# Design review: a minibinder for a bacterial DNA methyltransferase

The target is a bacterial DNA methyltransferase: MAADQNTGAPFSPTENRVMDALQSVIDPELGVDIVNLGLIYDVQVDDQQLCVITMTLTTMGCPVSNVLSQQIIEQALATDGVAKCKINLVWEPVWSPSMMTRYAKIALGIHE

Starting binder: PSLEEILERKLDEFRERAKREPIKEALRELKRELIEIRERLNVEIKMDVMPDKKGNVLVVVVDLDKNGNYEGGVKIIVEGKPDIDDEYRLQ

Co-folded model of the target and the binder:
């Protein structure tokens, strides 16, 4: 089972469950979940059940980031196989609309 | 000791206390201790109890840098399934 999620290796079953749970976290400004927005760059759950979520935001210093971070941690901790969670907030690569799924682009009226 | 080590020790103490005391009293003591840590170290700490399929879950969320971003959290399964109310929460 691949341990490094930054190389495009498949997520483990636990990591997939975390990704599924994160679809419940809605960006309140855009009205689309943070997974479909492309904000989640990686999820790793190790053999100590520590979940590290590598993610970004669409704007630095977003005024609702505290609410999102709390919801992200709560959803990760609600997942079987996760006992501890940390957020790794990154600014590289810079988020762009091309990182959104087709669903998110349609929901926001963005045409590619 | 680091803040993470302090919190882990307090959560371990809570887990042991919950085996010997009514869960509600253990939760009140943990809340009091987390409030003290929050005030003394000037950090943000949230404590909540929420239900899941297997019982109630205690979630402790910590903002270590006071920027309004919570940086992580720890889950503890809380047996006894108390009614969820503000007495057992730290916002």
């Amino acid at each position: 089972m691949a341990a490094d999620q930054n190389t495009g290796a498949p997520f483990s079953p636990t990591e997939n469950r975390v990704m599924d749970a994160l679809q419940s976290v809605i960006d309140p400004e855009l009205g689309v979940d943070i997974v479909n927005l492309g904000l989640i760059y990686d999820v790793q759950v190790d053999d100590q059940q520590l979940c590290v979520i590598t993610m970004t935001l669409t704007t630095m210093g977003c005024p609702v980031s505290n609410v999102l971070s709390q919801q992200i941690i709560e959803q990760a901790l609600a997942t079987d196989g996760v006992a501890k969670c940390k957020i790794n907030l990154v600014w590289e690569p810079v988020w762009s609309p091309s990182m959104m799924t087709r669903y998110a682009k349609i929901a926001l009226g963005i045409h590619e | 000791p680091s803040l993470e080590e302090i919190l882990e020790r307090k959560l371990d103490e809570f887990r042991e206390r919950a085996k010997r005391e009514p869960i509600k009293e253990a939760l009140r003591e943990l809340k009091r201790e987390l409030i003290e840590i929050r005030e003394r170290l000037n950090v943000e700490i949230k404590m909540d109890v929420m239900p899941d399929k297997k019982g109630n879950v205690l979630v402790v969320v910590v903002d270590l840098d006071k920027n309004g971003n919570y940086e992580g959290g720890v889950k503890i399964i809380v047996e006894g399934k108390p009614d969820i109310d503000d007495e057992y929460r730290l916002q």

Every structure and every effect on binding described here comes from computation, not from measurement.

## Helix 1 and the binder's sheet

The first mutant carries E8D in binder helix 1, where E8 forms a salt bridge with target K84. It is a better predicted binder than the start and becomes the running best. The shorter D8 makes the same bridge, so the contacts do not explain the gain.

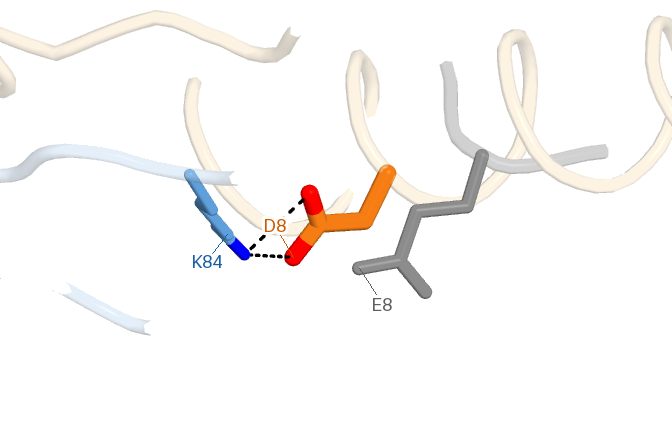
E8D beside target K84, with the old side chain gray, the new one orange and target residues blue. Dashes in these pictures mark polar contacts in a single prediction; the text counts only contacts that most of the models share.

E44D+D63E alters a loop residue that grazes target N66 and a strand 2 residue that rests against N66 and hydrogen-bonds to target S69. The mutant is far inferior by the score and is dropped. It cannot be placed reliably on the target. Both charges are preserved, so side-chain length probably matters at one or both positions.

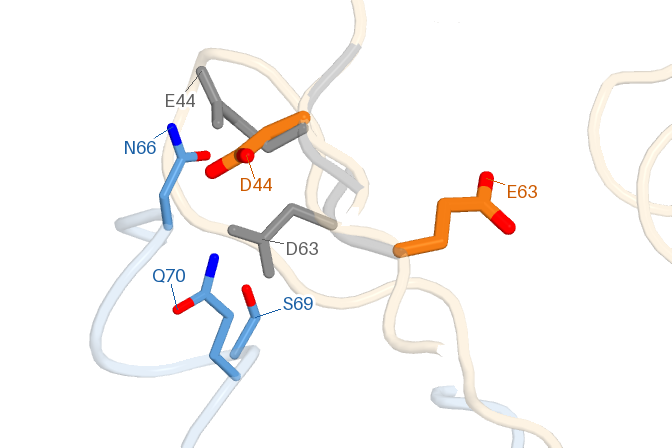
E44D+D63E laid onto the earlier pose, with target N66, S69 and Q70.

G73W replaces a strand 3 glycine whose backbone hydrogen-bonds with that of target C85. The result is a poorer predicted binder than the running best. W73 leans on target K84 and the binder shifts, gaining contacts with target E74 and L77 but losing backbone bonds to C85 and I87. The bulky ring probably pushes the paired strands apart.

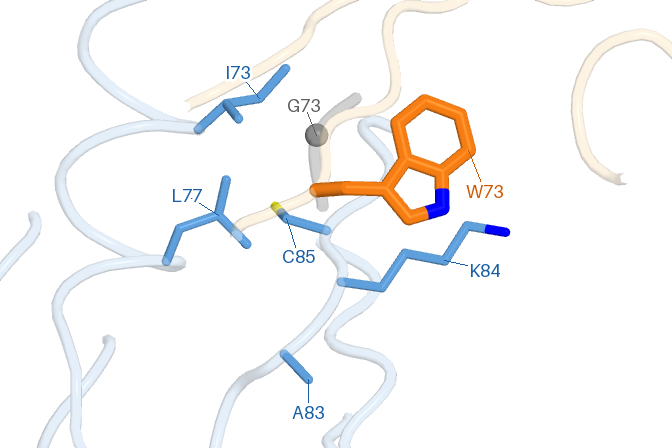
G73W among target I73, L77, A83, K84 and C85.

In helix 1, E4K reverses the charge of a residue that forms salt bridges with target K84 and K86. By the score, this mutant is far inferior. No dependable binding arrangement emerges, plausibly because both bridges are forfeited and a positive charge would face two lysines.

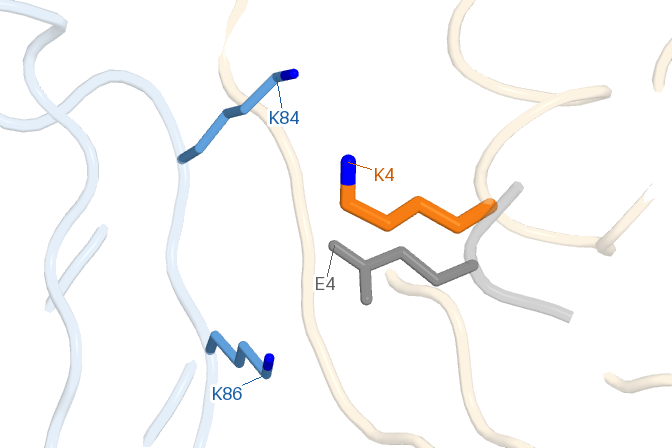
E4K with target K84 and K86.

E4D shortens the same bridging glutamate by one carbon. It too makes a far poorer predicted binder, with no trustworthy placement. Negative charge alone seems insufficient here: position 4 may need glutamate's length to reach the target lysines.

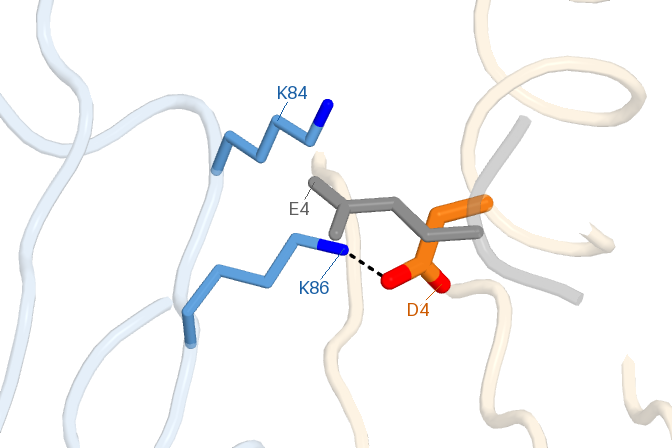
E4D with target K84 and K86.

G73Y puts tyrosine at the glycine paired with target C85. This mutant is far inferior to the running best by the score, and its position on the target is uncertain. Together with G73W, it suggests that the strand pairing leaves no room for an aromatic ring.

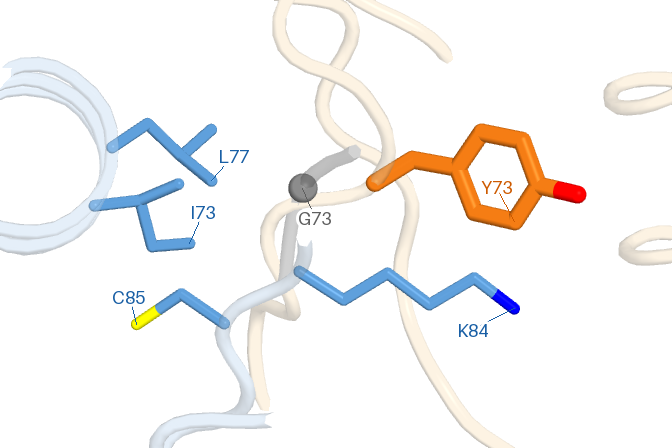
G73Y among target I73, L77, K84 and C85.

## Strands 2 and 3 and their surroundings

V62F+D86E changes a strand 2 valine that brushes target I73, plus a loop aspartate with no lasting target contact. The pair is superior by the score and is carried forward. F62 lies against I73 and E74 on the target helix, binder Y70 gains a backbone hydrogen bond to target S69, and binder V61 leaves I73. Fuller packing by the ring is the likely reason, although neither replacement is tested alone.

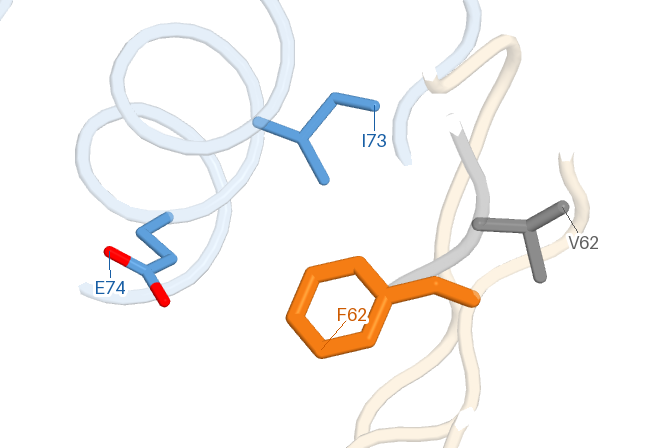
V62F beside target I73 and E74.

In N69R+K75L, the original loop asparagine only skims target S65, N66 and S69. Binder K75, on strand 3, hydrogen-bonds to the backbone of target L77 and V82, lies against L77 and A83, and pairs its own backbone with A83. The mutant is a much poorer predicted binder and is set aside. It has no reliable pose. Leucine cannot make lysine's side-chain hydrogen bonds, which may explain the loss, but R69 could also contribute.

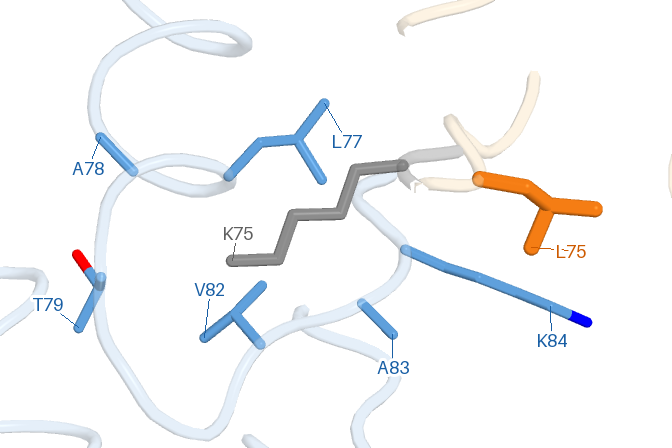
K75L laid onto the earlier pose, with target L77, A78, T79, V82, A83 and K84.

V60F enlarges another strand 2 valine, this one in faint contact with target L77. A better predicted binder results, and it becomes the running best. F60 presses against L77 and binder N69 settles against target S65, while binder F62 loses target E74 and binder K75 loses its packing with target A83. The ring probably covers the hydrophobic leucine more fully than valine can.

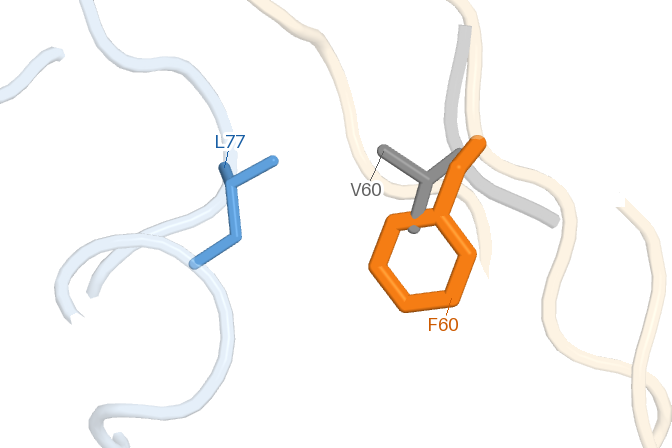
V60F beside target L77.

On strand 3, V74L lengthens a side chain that sits against target K84. The mutant is inferior by the score. L74 still meets K84, but binder E4 loses its packing and salt bridge with that lysine. The larger side chain may disturb K84, and leucine also favors strands less than valine does.

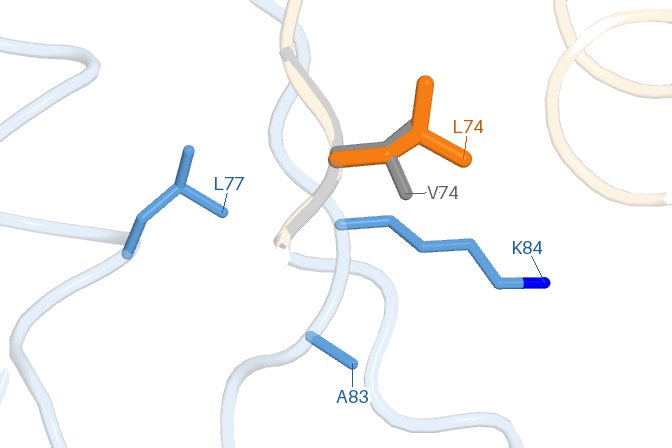
V74L with target L77, A83 and K84.

E71Y+V74F replaces that same valine along with strand 3 residue E71, whose backbone pairs with target I87. This is a far poorer predicted binder than the running best. The I87 pairing and K84 contact both survive, binder K75 gains a hydrogen bond to the backbone of target T79, and binder N69 loses target S65. These modest changes do not explain so large a drop or show which replacement causes it.

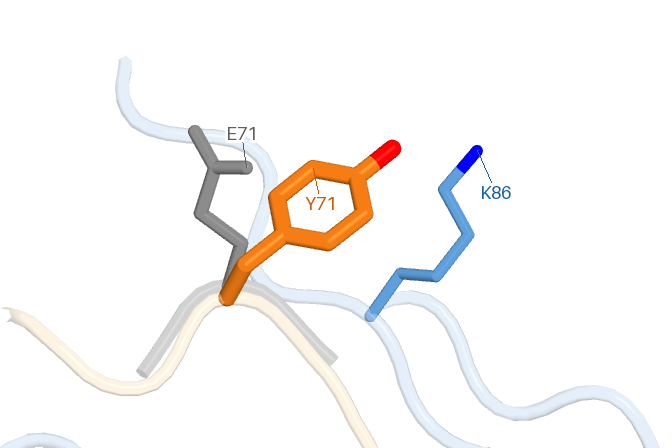
E71Y beside target K86.

R15M+N69P combines a helix 1 position that has no stable target contact with the loop asparagine, which now touches target V64 and S65 and hydrogen-bonds to the backbone of N66. The mutant proves superior by the score and takes over as the running best. The binder shifts, P69 makes no lasting contact, and M15 lies against target A83 and K84. Binder E4 loses its bridge to K84, while binder D8 gains one to K86 and D12 gains one to K84. This new seating of helix 1 probably outweighs the lost contacts, but either replacement could drive it.

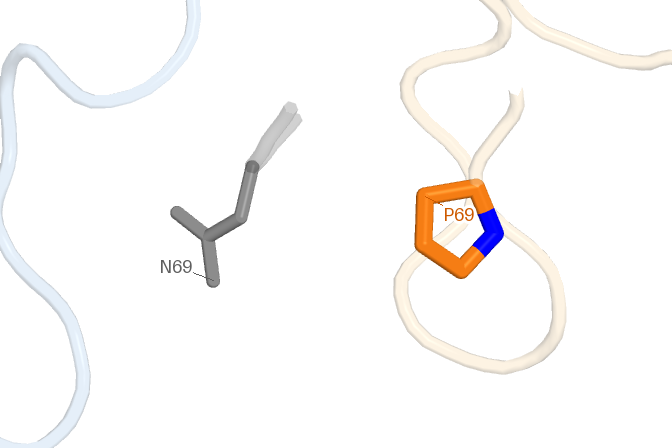
N69P, with the old binder laid onto the new pose and no target residue close enough to draw.

## Strand 1 and outlying positions

D48N removes the charge from a strand 1 residue that hydrogen-bonds to target Q70. The mutant is about level by the score and is not kept. N48 makes the same bond, suggesting that a charge is unnecessary here.

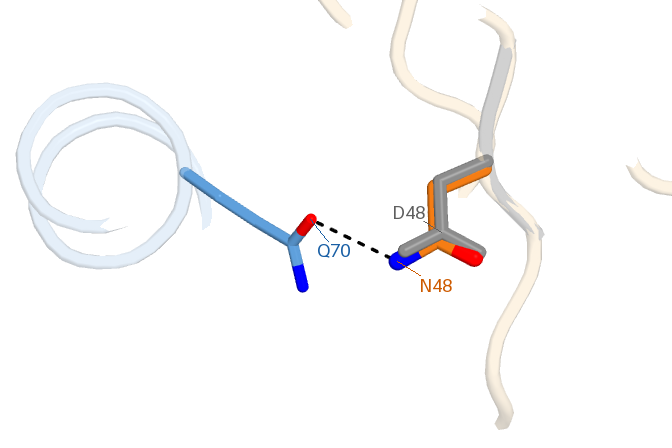
D48N beside target Q70.

Also on strand 1, M50K replaces a methionine that rests against target E74. It yields a poorer predicted binder. K50 finds no consistent partner, despite the possibility of pairing with E74, and the pose shifts. Binder E4 bridges to target K84 and K86 again and binder K46 bonds to target Q70, but the bridges from D8 to K86 and from D12 to K84 disappear. Methionine may help steady the arrangement.

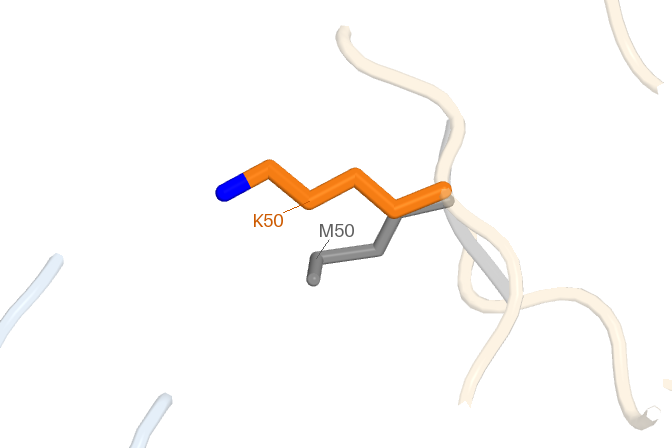
M50K, with the old binder laid onto the new pose and no target residue close enough to draw.

M50K+I77P repeats that replacement opposite target E74 and adds proline at a binder loop position with no persistent target contact. Predicted binding is about unchanged from the running best, which stays in place. This time K50 both touches E74 and forms a salt bridge with it, and binder L58 also reaches E74. Proline apparently offsets the cost of M50K indirectly, perhaps by constraining the loop.

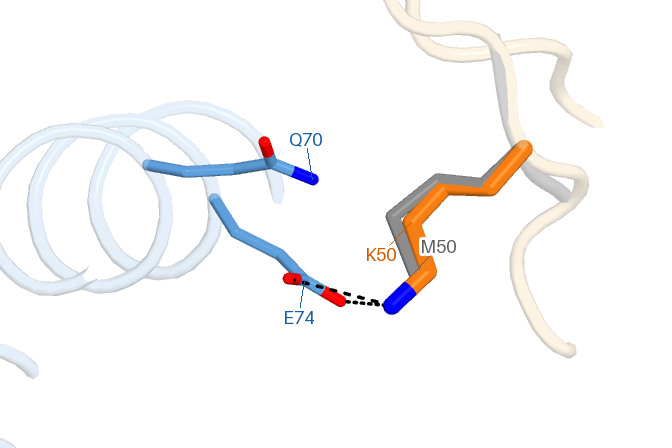
M50K from M50K+I77P, with target Q70 and E74.

E21I puts a hydrophobic side chain at a loop position that does not regularly touch the target. By the score it roughly ties the running best and is not adopted. I21 makes no stable contact either, which probably explains the tolerance.

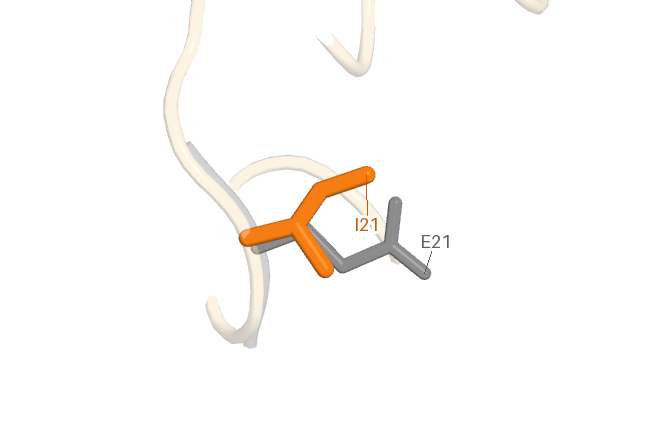
E21I, with no target residue close enough to draw.

F14V+M50K shrinks a helix 1 residue without a lasting target contact and again replaces the methionine beside target E74. The combination is far inferior by the score. K50 bridges to E74, but binder D8 loses target K86 and binder M15 loses target A83. The new bridge seems unable to make up for the contacts lost from helix 1.

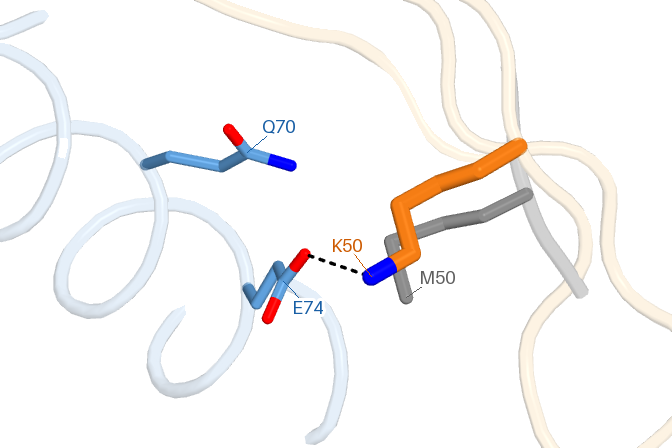
M50K from F14V+M50K, with target Q70 and E74.

F14V alone changes only that helix 1 phenylalanine. It is about as good a predicted binder as the running best, which is retained. V14 has no regular target partner, and binder M15 again loses target A83, but D8 keeps its bridge to K86. The replacement thus appears tolerable alone but costly alongside M50K.

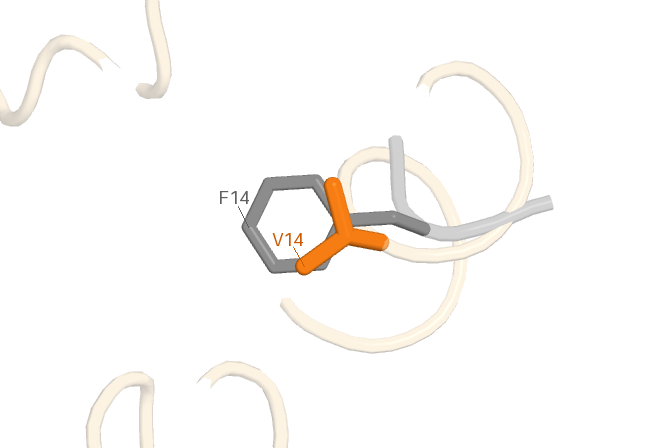
F14V, with no target residue close enough to draw.

## The whole interface

The best design carries E8D+R15M+V60F+V62F+N69P+D86E. It is a far better predicted binder than the start, and its interface is modelled with confidence.

Final binder: PSLEEILDRKLDEFMERAKREPIKEALRELKRELIEIRERLNVEIKMDVMPDKKGNVLVFVFDLDKNGPYEGGVKIIVEGKPDIDEEYRLQ

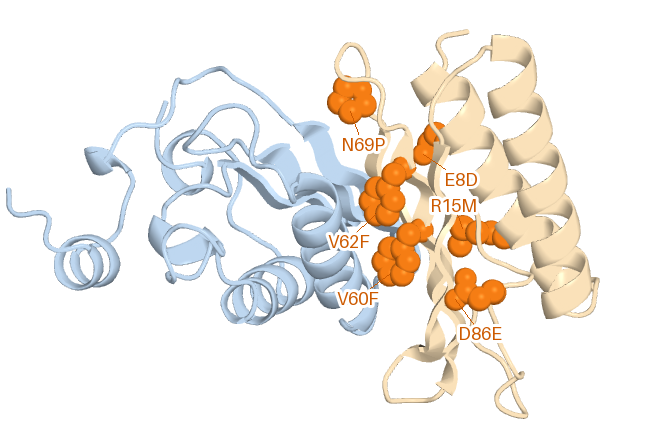
The final complex, with the target pale blue, the binder pale orange and the side chains that differ from the start as orange spheres.

The predictions favor a binder strand paired backbone to backbone with the target, with binder E71, G73 and K75 meeting target I87, C85 and A83 respectively. Among the residues tried, they prefer glycine at 73 and compact valine at 74. Lysine at 75 adds hydrogen bonds to the backbone of target L77 and V82.

Over the target helix, they favor large hydrophobic side chains. In the final pose, binder F60 covers target Q70, I73 and E74, while binder F62 meets Q70, L58 meets L77 and M50 meets E74. Either aspartate or asparagine at binder position 48 supplies a hydrogen bond to Q70.

Opposite target K84 and K86, they favor acids within reach, finally binder D8 and D12, with M15 against target A83 and K84. Binder K54 adds a salt bridge to target D80.

The predictions argue against aromatic rings at binder position 73, larger residues at 74, lysine at 50 without a compensating change, and shortening or reversing E4 while it holds the target lysines. They also disfavor E44D+D63E and N69R+K75L, though neither loss can be assigned to a single replacement.